# Side-chain swaps in a minibinder against a Flavobacterium helix-turn-helix protein

Target sequence: MSIDEAKENKIVEKLLALESKHEYLNADFTLPYVAKKIKTNTTYLSYVVNKRFGKSFGEYSNELKINYVINEMITNHMYRKYSTQAIAESVGFKNAVSFAKSFRKRTGVSPAQFANNI

Starting binder sequence: MTREEWIKMAVEQVRKQAKERGVRPYTDEELEIFVLVTAGVANGSPAKFTEEEYEAVKKRFRELLKRMFA

Co-folded model of the target and the binder:
């Protein structure tokens, strides 16, 4: 394992730790915030996320939030009953429109369609 | 672990969680599709989906919803 791979693995390990704590559900889960929290810089964090996950940090963050929503809808009756706006806010999206767009990009359906048919 | 092994494990985790929370018992097909829809993020998926694979999963998901809705 190269020194470069070892450095990248450390960043990925720290990102996975933040994921396990659901820290991505905060609107503050931004490139600068996460870079500071895991003790790296924004350029290197962006590079590692792009190299290892094939995504921008924003895409990576949005996908984590969308996965959380999907898993909650599948396993929690009460979560399905929340408005699209309430869900978007609970997982740290700026607004319901951007959330619904990201949700549809990932799943092919709107949040309401998903919730009503599962 | 292989993609197939990961999918199997993820399906059983969702089945267990749904049962514990009193959600209806999903079919194996439903669970596989639900897991596949979430598999594109690095946080546990053993392999990245190609764009084509991702579109196929979305198509399967929409078809599943049409059957459930009908």

The target was a helix-turn-helix domain-containing protein from Flavobacterium, possibly a single domain of it. In the starting complex, the first helix of the 70-residue binder and the following loop lay against target E72, I74, T75, H77 and R80. Helix 2 and the next loop met target residues including E63, N67 and I70, while helix 3 ran along target K105 to V109, F114, N117 and I118.

All structures and binding changes were computed rather than measured in the laboratory. Each round modified the current lead, the best design so far, which was initially the starting sequence.

## Round 1: R21H

R21H made no appreciable difference to predicted complex formation. In helix 1, the arginine had formed a salt bridge with target E72 and a hydrogen bond to T75. Histidine gave up the bridge but bonded to the backbone of target T75 and touched N76, which may have compensated. R21 was retained.

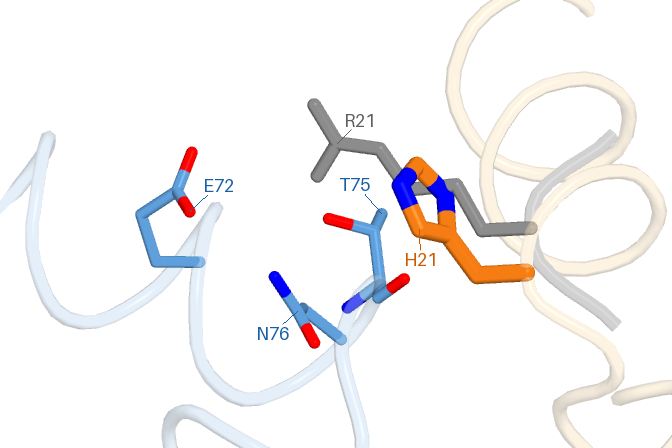
R21H beside target E72, T75 and N76, with the old side chain in gray, the new one in orange and target residues in blue. Here and below, any dashes link polar atoms that lie close in one sampled model; the text counts only contacts that most of the models share.

## Round 2: L65I/F69Q

The L65I/F69Q variant was predicted to bind better and became the current lead. In helix 3, L65 had touched only target V109, whereas isoleucine also reached F114 and N117. Glutamine kept the contact F69 had made with target N117, plausibly as a better match for that polar amide. Neither swap could be credited alone.

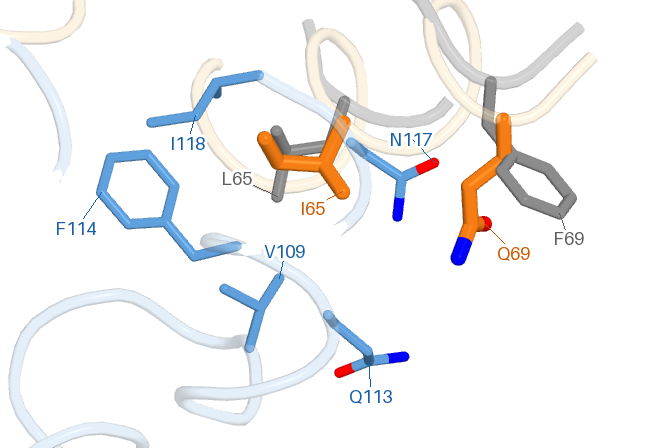
L65I/F69Q with target V109, F114, N117 and I118.

## Round 3: F34G/N43R

Next to the current lead, F34G/N43R was predicted to bind far worse and was discarded. F34 in helix 2 had rested against target I74, F114 and I118, and loop residue N43 against target F53. The variant could not be placed reliably on the target, so its contacts were unknown. Glycine may have removed hydrophobic packing and loosened the helix, but the arginine could also have contributed.

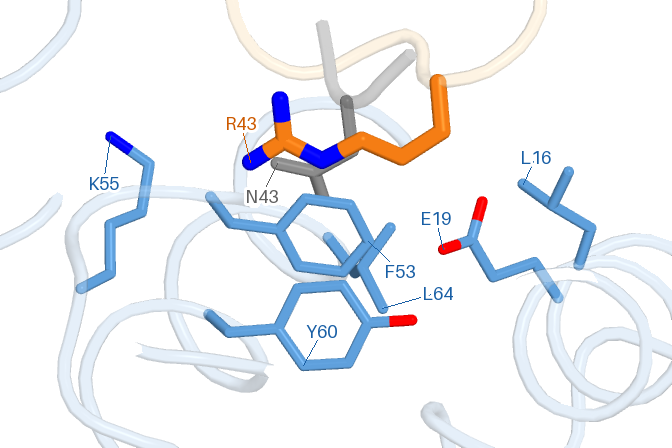
N43R with target L16, E19, F53 and Y60.

## Round 4: V23M

The V23M variant was modelled as about as good a binder as the current lead. The loop valine touched target T75 and H77, and the longer methionine added I74 and N76. This wider contact brought no evident advantage, and V23 stayed.

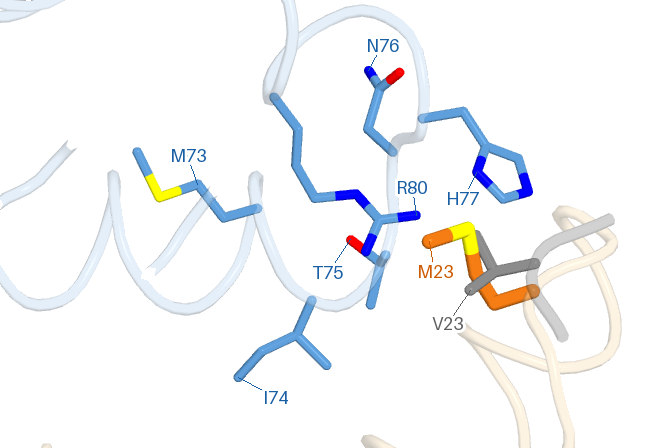
V23M alongside target I74, T75, N76 and H77.

## Round 5: K58L/I65T

K58L/I65T produced looser predicted binding and was not kept. In helix 3, K58 had hydrogen-bonded to the backbone of target K105 and lain along R106 and T107; leucine, whose side chain cannot donate a hydrogen bond, only grazed R106. T65 gained a bond to the target T107 backbone but left N117. Losing the lysine contacts was a plausible cause, though it was not isolated.

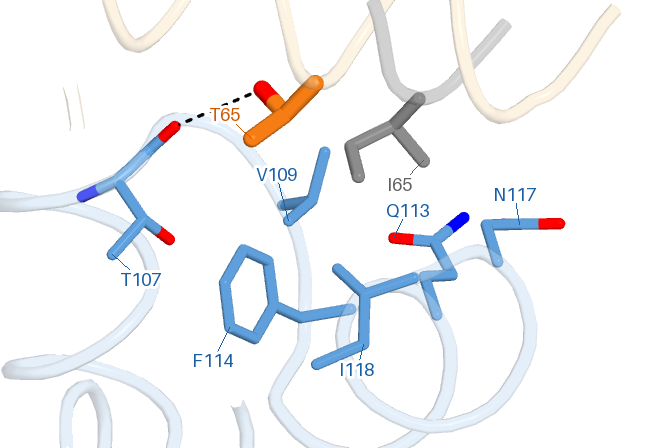
I65T with target T107, V109, F114 and N117.

## Round 6: F34Y/V41L

Given F34Y/V41L, the variant was expected to fall short of the current lead and was set aside. Tyrosine kept the contacts of F34 with target I74, F114 and I118. Loop residue V41 had touched target E63 and bonded through its backbone to K55; leucine lost that bond while contacting target F53, K55, Y60 and E63. Either a hydroxyl in a nonpolar patch or extra bulk in the loop may have been costly.

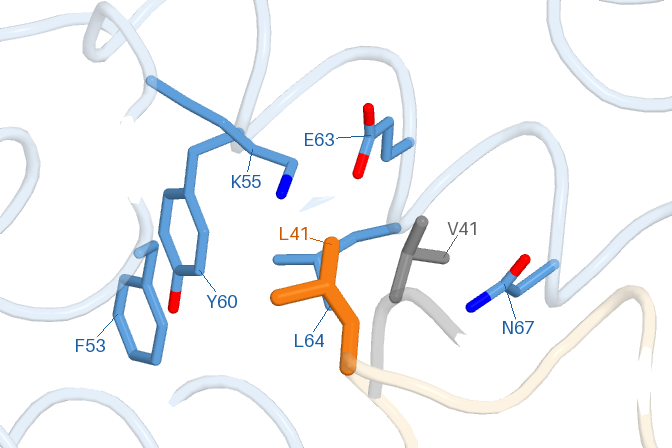
V41L among target F53, K55, Y60 and E63, with the old binder laid onto the new pose.

## Round 7: R62L

The computed consequence of R62L was a loss in binding, so R62 stayed. This helix 3 arginine had rested on target V109, which leucine scarcely reached. Binder K58 also lost its packing against target R106, and binder F61 against target V109, suggesting that the long arginine helped seat this stretch of helix.

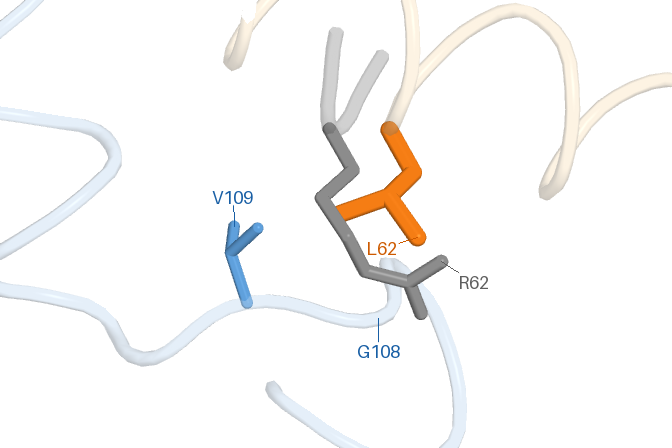
R62L next to target G108 and V109.

## Round 8: A10R

The A10R variant was predicted to bind better and became the current lead. Alanine in helix 1 had made no consistent target contact, whereas arginine hydrogen-bonded to target N71. Its reach probably explained the gain, although a new bond from the backbone of binder A39 to target R106 may have helped.

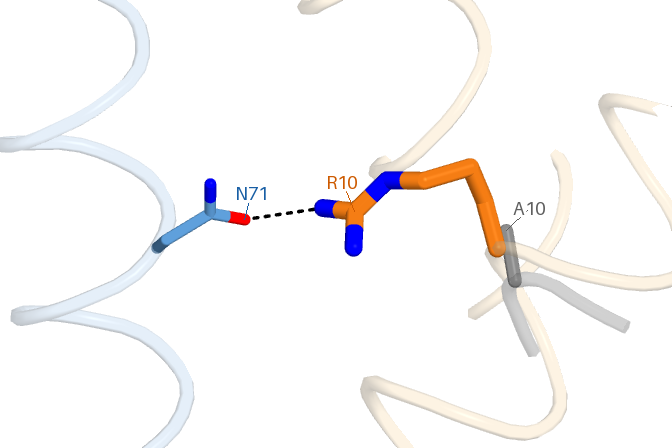
A10R and target N71.

## Round 9: V37L/Y54R

Compared with the current lead, V37L/Y54R bound better in the prediction, and both swaps were carried forward. In helix 2, L37 kept the backbone bond to target R106 but lost valine's contacts with I70 and T107. In helix 3, Y54 had leaned on target R106, while arginine formed a salt bridge with target E63 close to the positive K55 and R106. The attraction may have outweighed that repulsion, but the swaps were not tested separately.

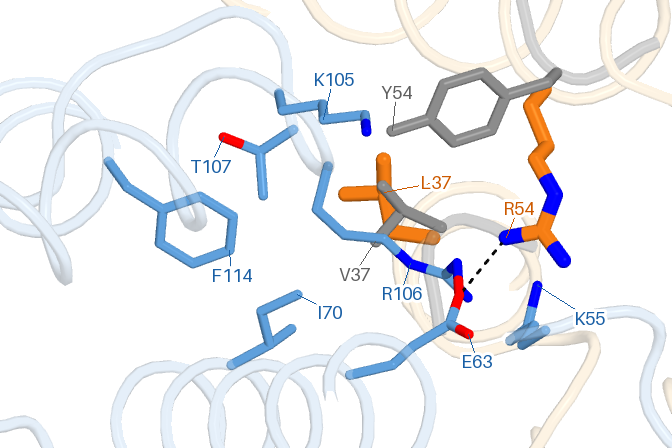
V37L/Y54R with target K55, E63, I70, R106 and T107.

## Round 10: V41A/I65M

V41A/I65M was computed to be about as good a binder as the current lead, which stayed unchanged. V41 had contacted target K55, Y60, E63 and L64, whereas alanine touched only F53. M65 kept isoleucine's contact with target N117 and added V109. The swaps may have been individually neutral or offset each other.

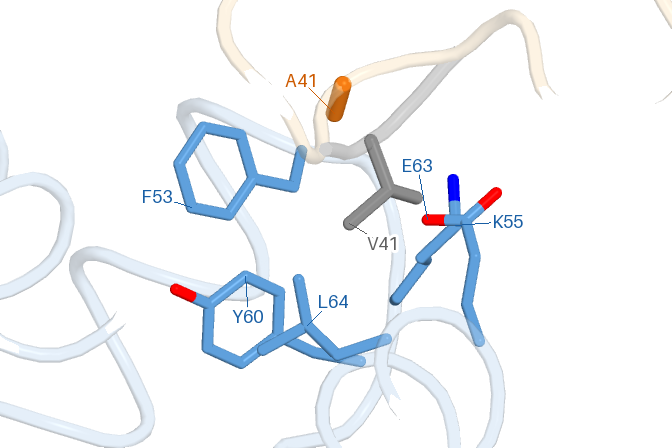
V41A among target F53, K55, Y60, E63 and L64.

## Round 11: K48V/R54P

K48V/R54P weakened predicted binding and was dropped. Neither lysine nor valine at loop position 48 held a consistent target contact in this comparison. Proline at binder position 54 lost the salt bridge to target E63 and made nothing in its place. Lacking a backbone amide hydrogen, it may also have disturbed helix 3.

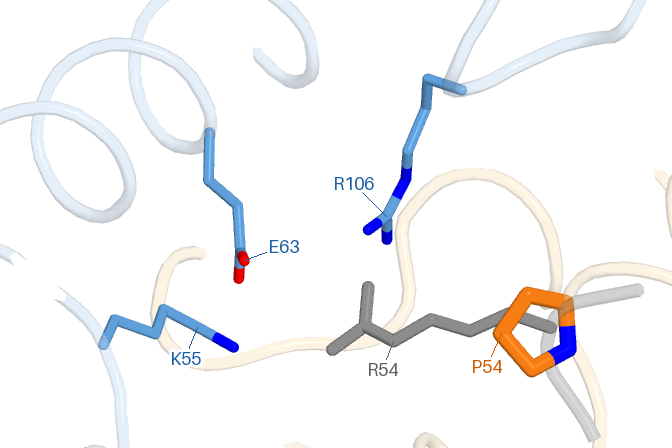
R54P with target K55, E63 and R106.

## Round 12: V23N/N43L

With V23N/N43L, the variant was expected to roughly equal the current lead. N23 replaced valine's packing with hydrogen bonds to target R80 and the backbones of T75 and H77. N43 had only brushed the target, while leucine contacted target V12, L15, L16, E19 and F53. Losses at binder G22 and V41 may have cancelled these additions, and neither swap was kept.

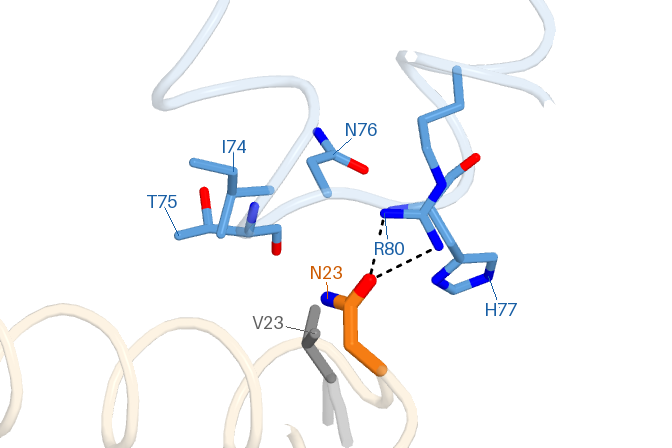
V23N beside target T75, H77 and R80.

## Round 13: A42G

A42G brought a predicted gain in complex formation and joined the current lead. Both alanine and glycine at this loop position only skimmed target E19 and L64, but neighbouring binder V41 gained a backbone hydrogen bond to target N67. Glycine's wider range of backbone angles may have let the loop settle into that bond.

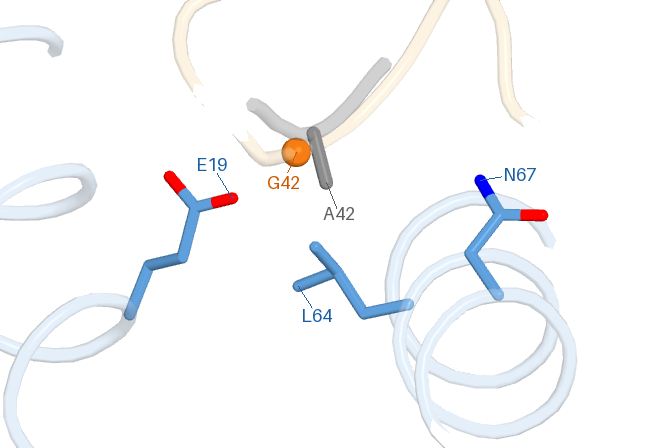
A42G near target E19, L64 and N67.

## Round 14: K48A/M68W

The K48A/M68W variant was predicted to bind about equally and was not adopted. In the current lead, K48 bonded to the target K51 backbone and touched F53; alanine did neither. Near the end of helix 3, tryptophan lay against target N117 and I118, which methionine had hardly reached, possibly balancing that loss.

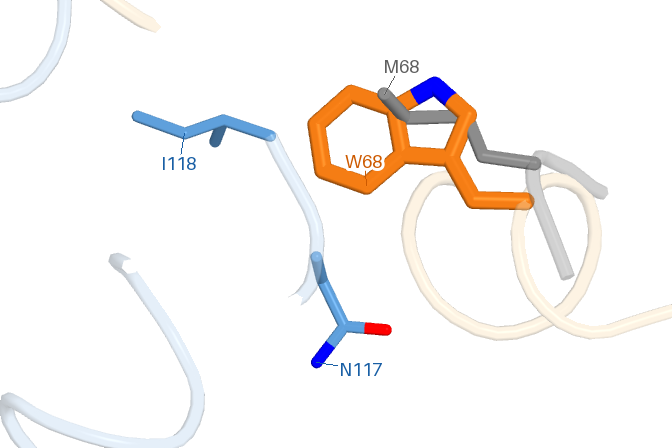
M68W with target N117 and I118.

## Round 15: F34L

Next to the current lead, F34L was modelled as binding about equally well. Phenylalanine contacted target I74 and I118, and leucine contacted I74 and F114. A sizeable aliphatic side chain apparently served this hydrophobic patch as well as a ring. F34 was retained.

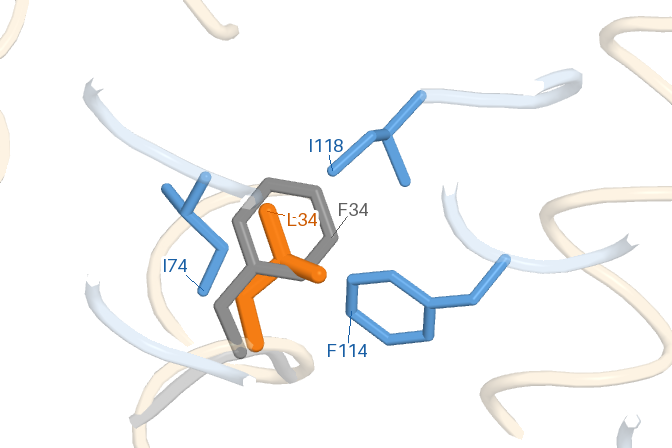
F34L among target I74, F114 and I118.

## Round 16: S45V/I65L

S45V/I65L was, by prediction, about as good a binder as the current lead and was not carried forward. Neither residue at loop position 45 engaged the target consistently, and L65 touched target N117 as isoleucine had. This suggested that, in this background, the choice between the two isomers mattered little.

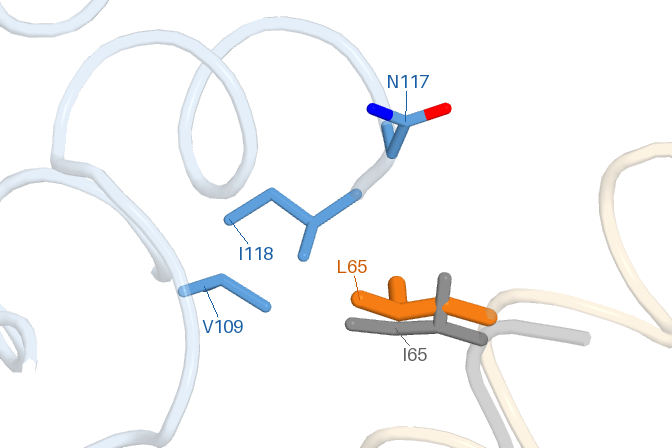
I65L with target V109, N117 and I118.

## Round 17: T38Y

T38Y produced looser computed binding, so T38 remained in helix 2. Tyrosine kept threonine's contacts with target N67 and I70, added a backbone bond to R106 and extended onto N71. However, binder R10 lost its hydrogen bond to target N71, and binder V41 its bond to target N67. The large ring probably displaced these neighbouring interactions.

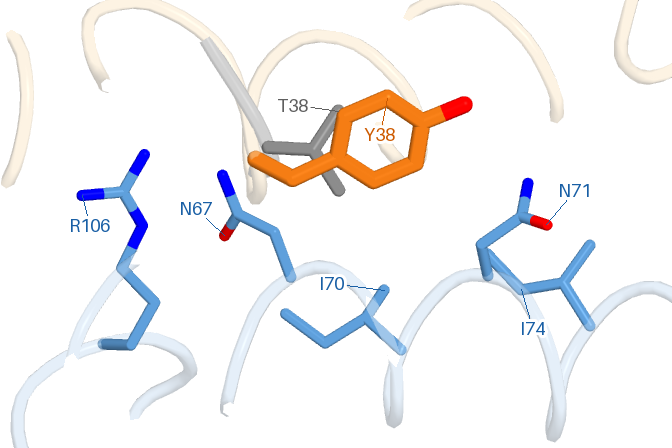
T38Y with target N67, I70, N71 and R106.

## Round 18: I65S

Given I65S, the variant was expected to roughly match the current lead, and I65 stayed. Serine touched target N117 as isoleucine had, suggesting that this position did not need a large hydrophobic side chain.

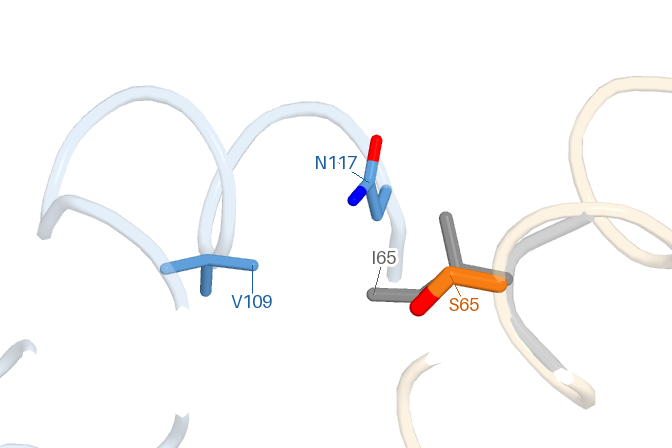
I65S beside target V109 and N117.

## The best design and what the target favored

The best design was the lead from round 13, which carried A10R/V37L/A42G/Y54R/L65I/F69Q. It was predicted to bind far better than the start, with a confidently modelled interface.

Final binder sequence: MTREEWIKMRVEQVRKQAKERGVRPYTDEELEIFVLLTAGVGNGSPAKFTEEEREAVKKRFRELIKRMQA

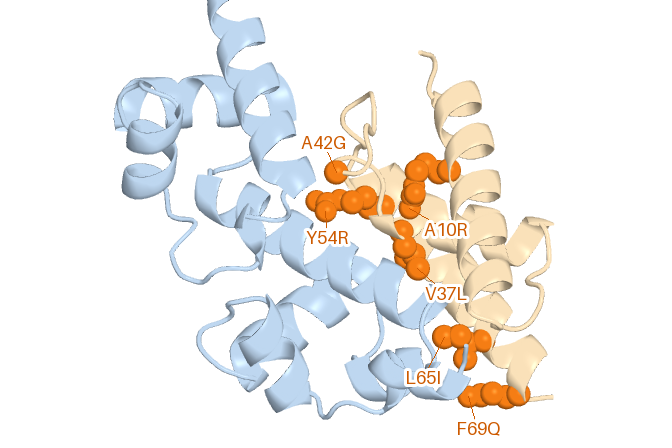
The whole final complex, with the target in pale blue, the binder in pale orange and side chains that differ from the start as orange spheres.

The predictions favored a hydrophobic centre, with binder F34 and F61 covering target I74, V109, F114 and I118. Leucine also served at binder position 34, whereas glycine and tyrosine appeared only in pairs that fared worse.

Around that centre, they favored long basic side chains on the binder: R10 reaching target N71, arginine at position 62, and probably K58 at the target K105 backbone. Binder L37 and R54 were favored as a pair, although the salt bridge to target E63 was absent from the final model. Binder residues 37, 38, 39 and 41 bonded through their backbones to target R106 or N67, and this segment did best with a compact threonine at 38 and glycine at 42. Binder Y26, never varied, bonded to target I74 and R80.

Binder positions 21, 23 and 65 tolerated varied chemistry, and added contact alone did not ensure better predicted binding. The predictions argued against tyrosine at binder position 38 and leucine at 62 and, less certainly because they came in pairs, against glycine at 34, proline at 54 and leucine at 58.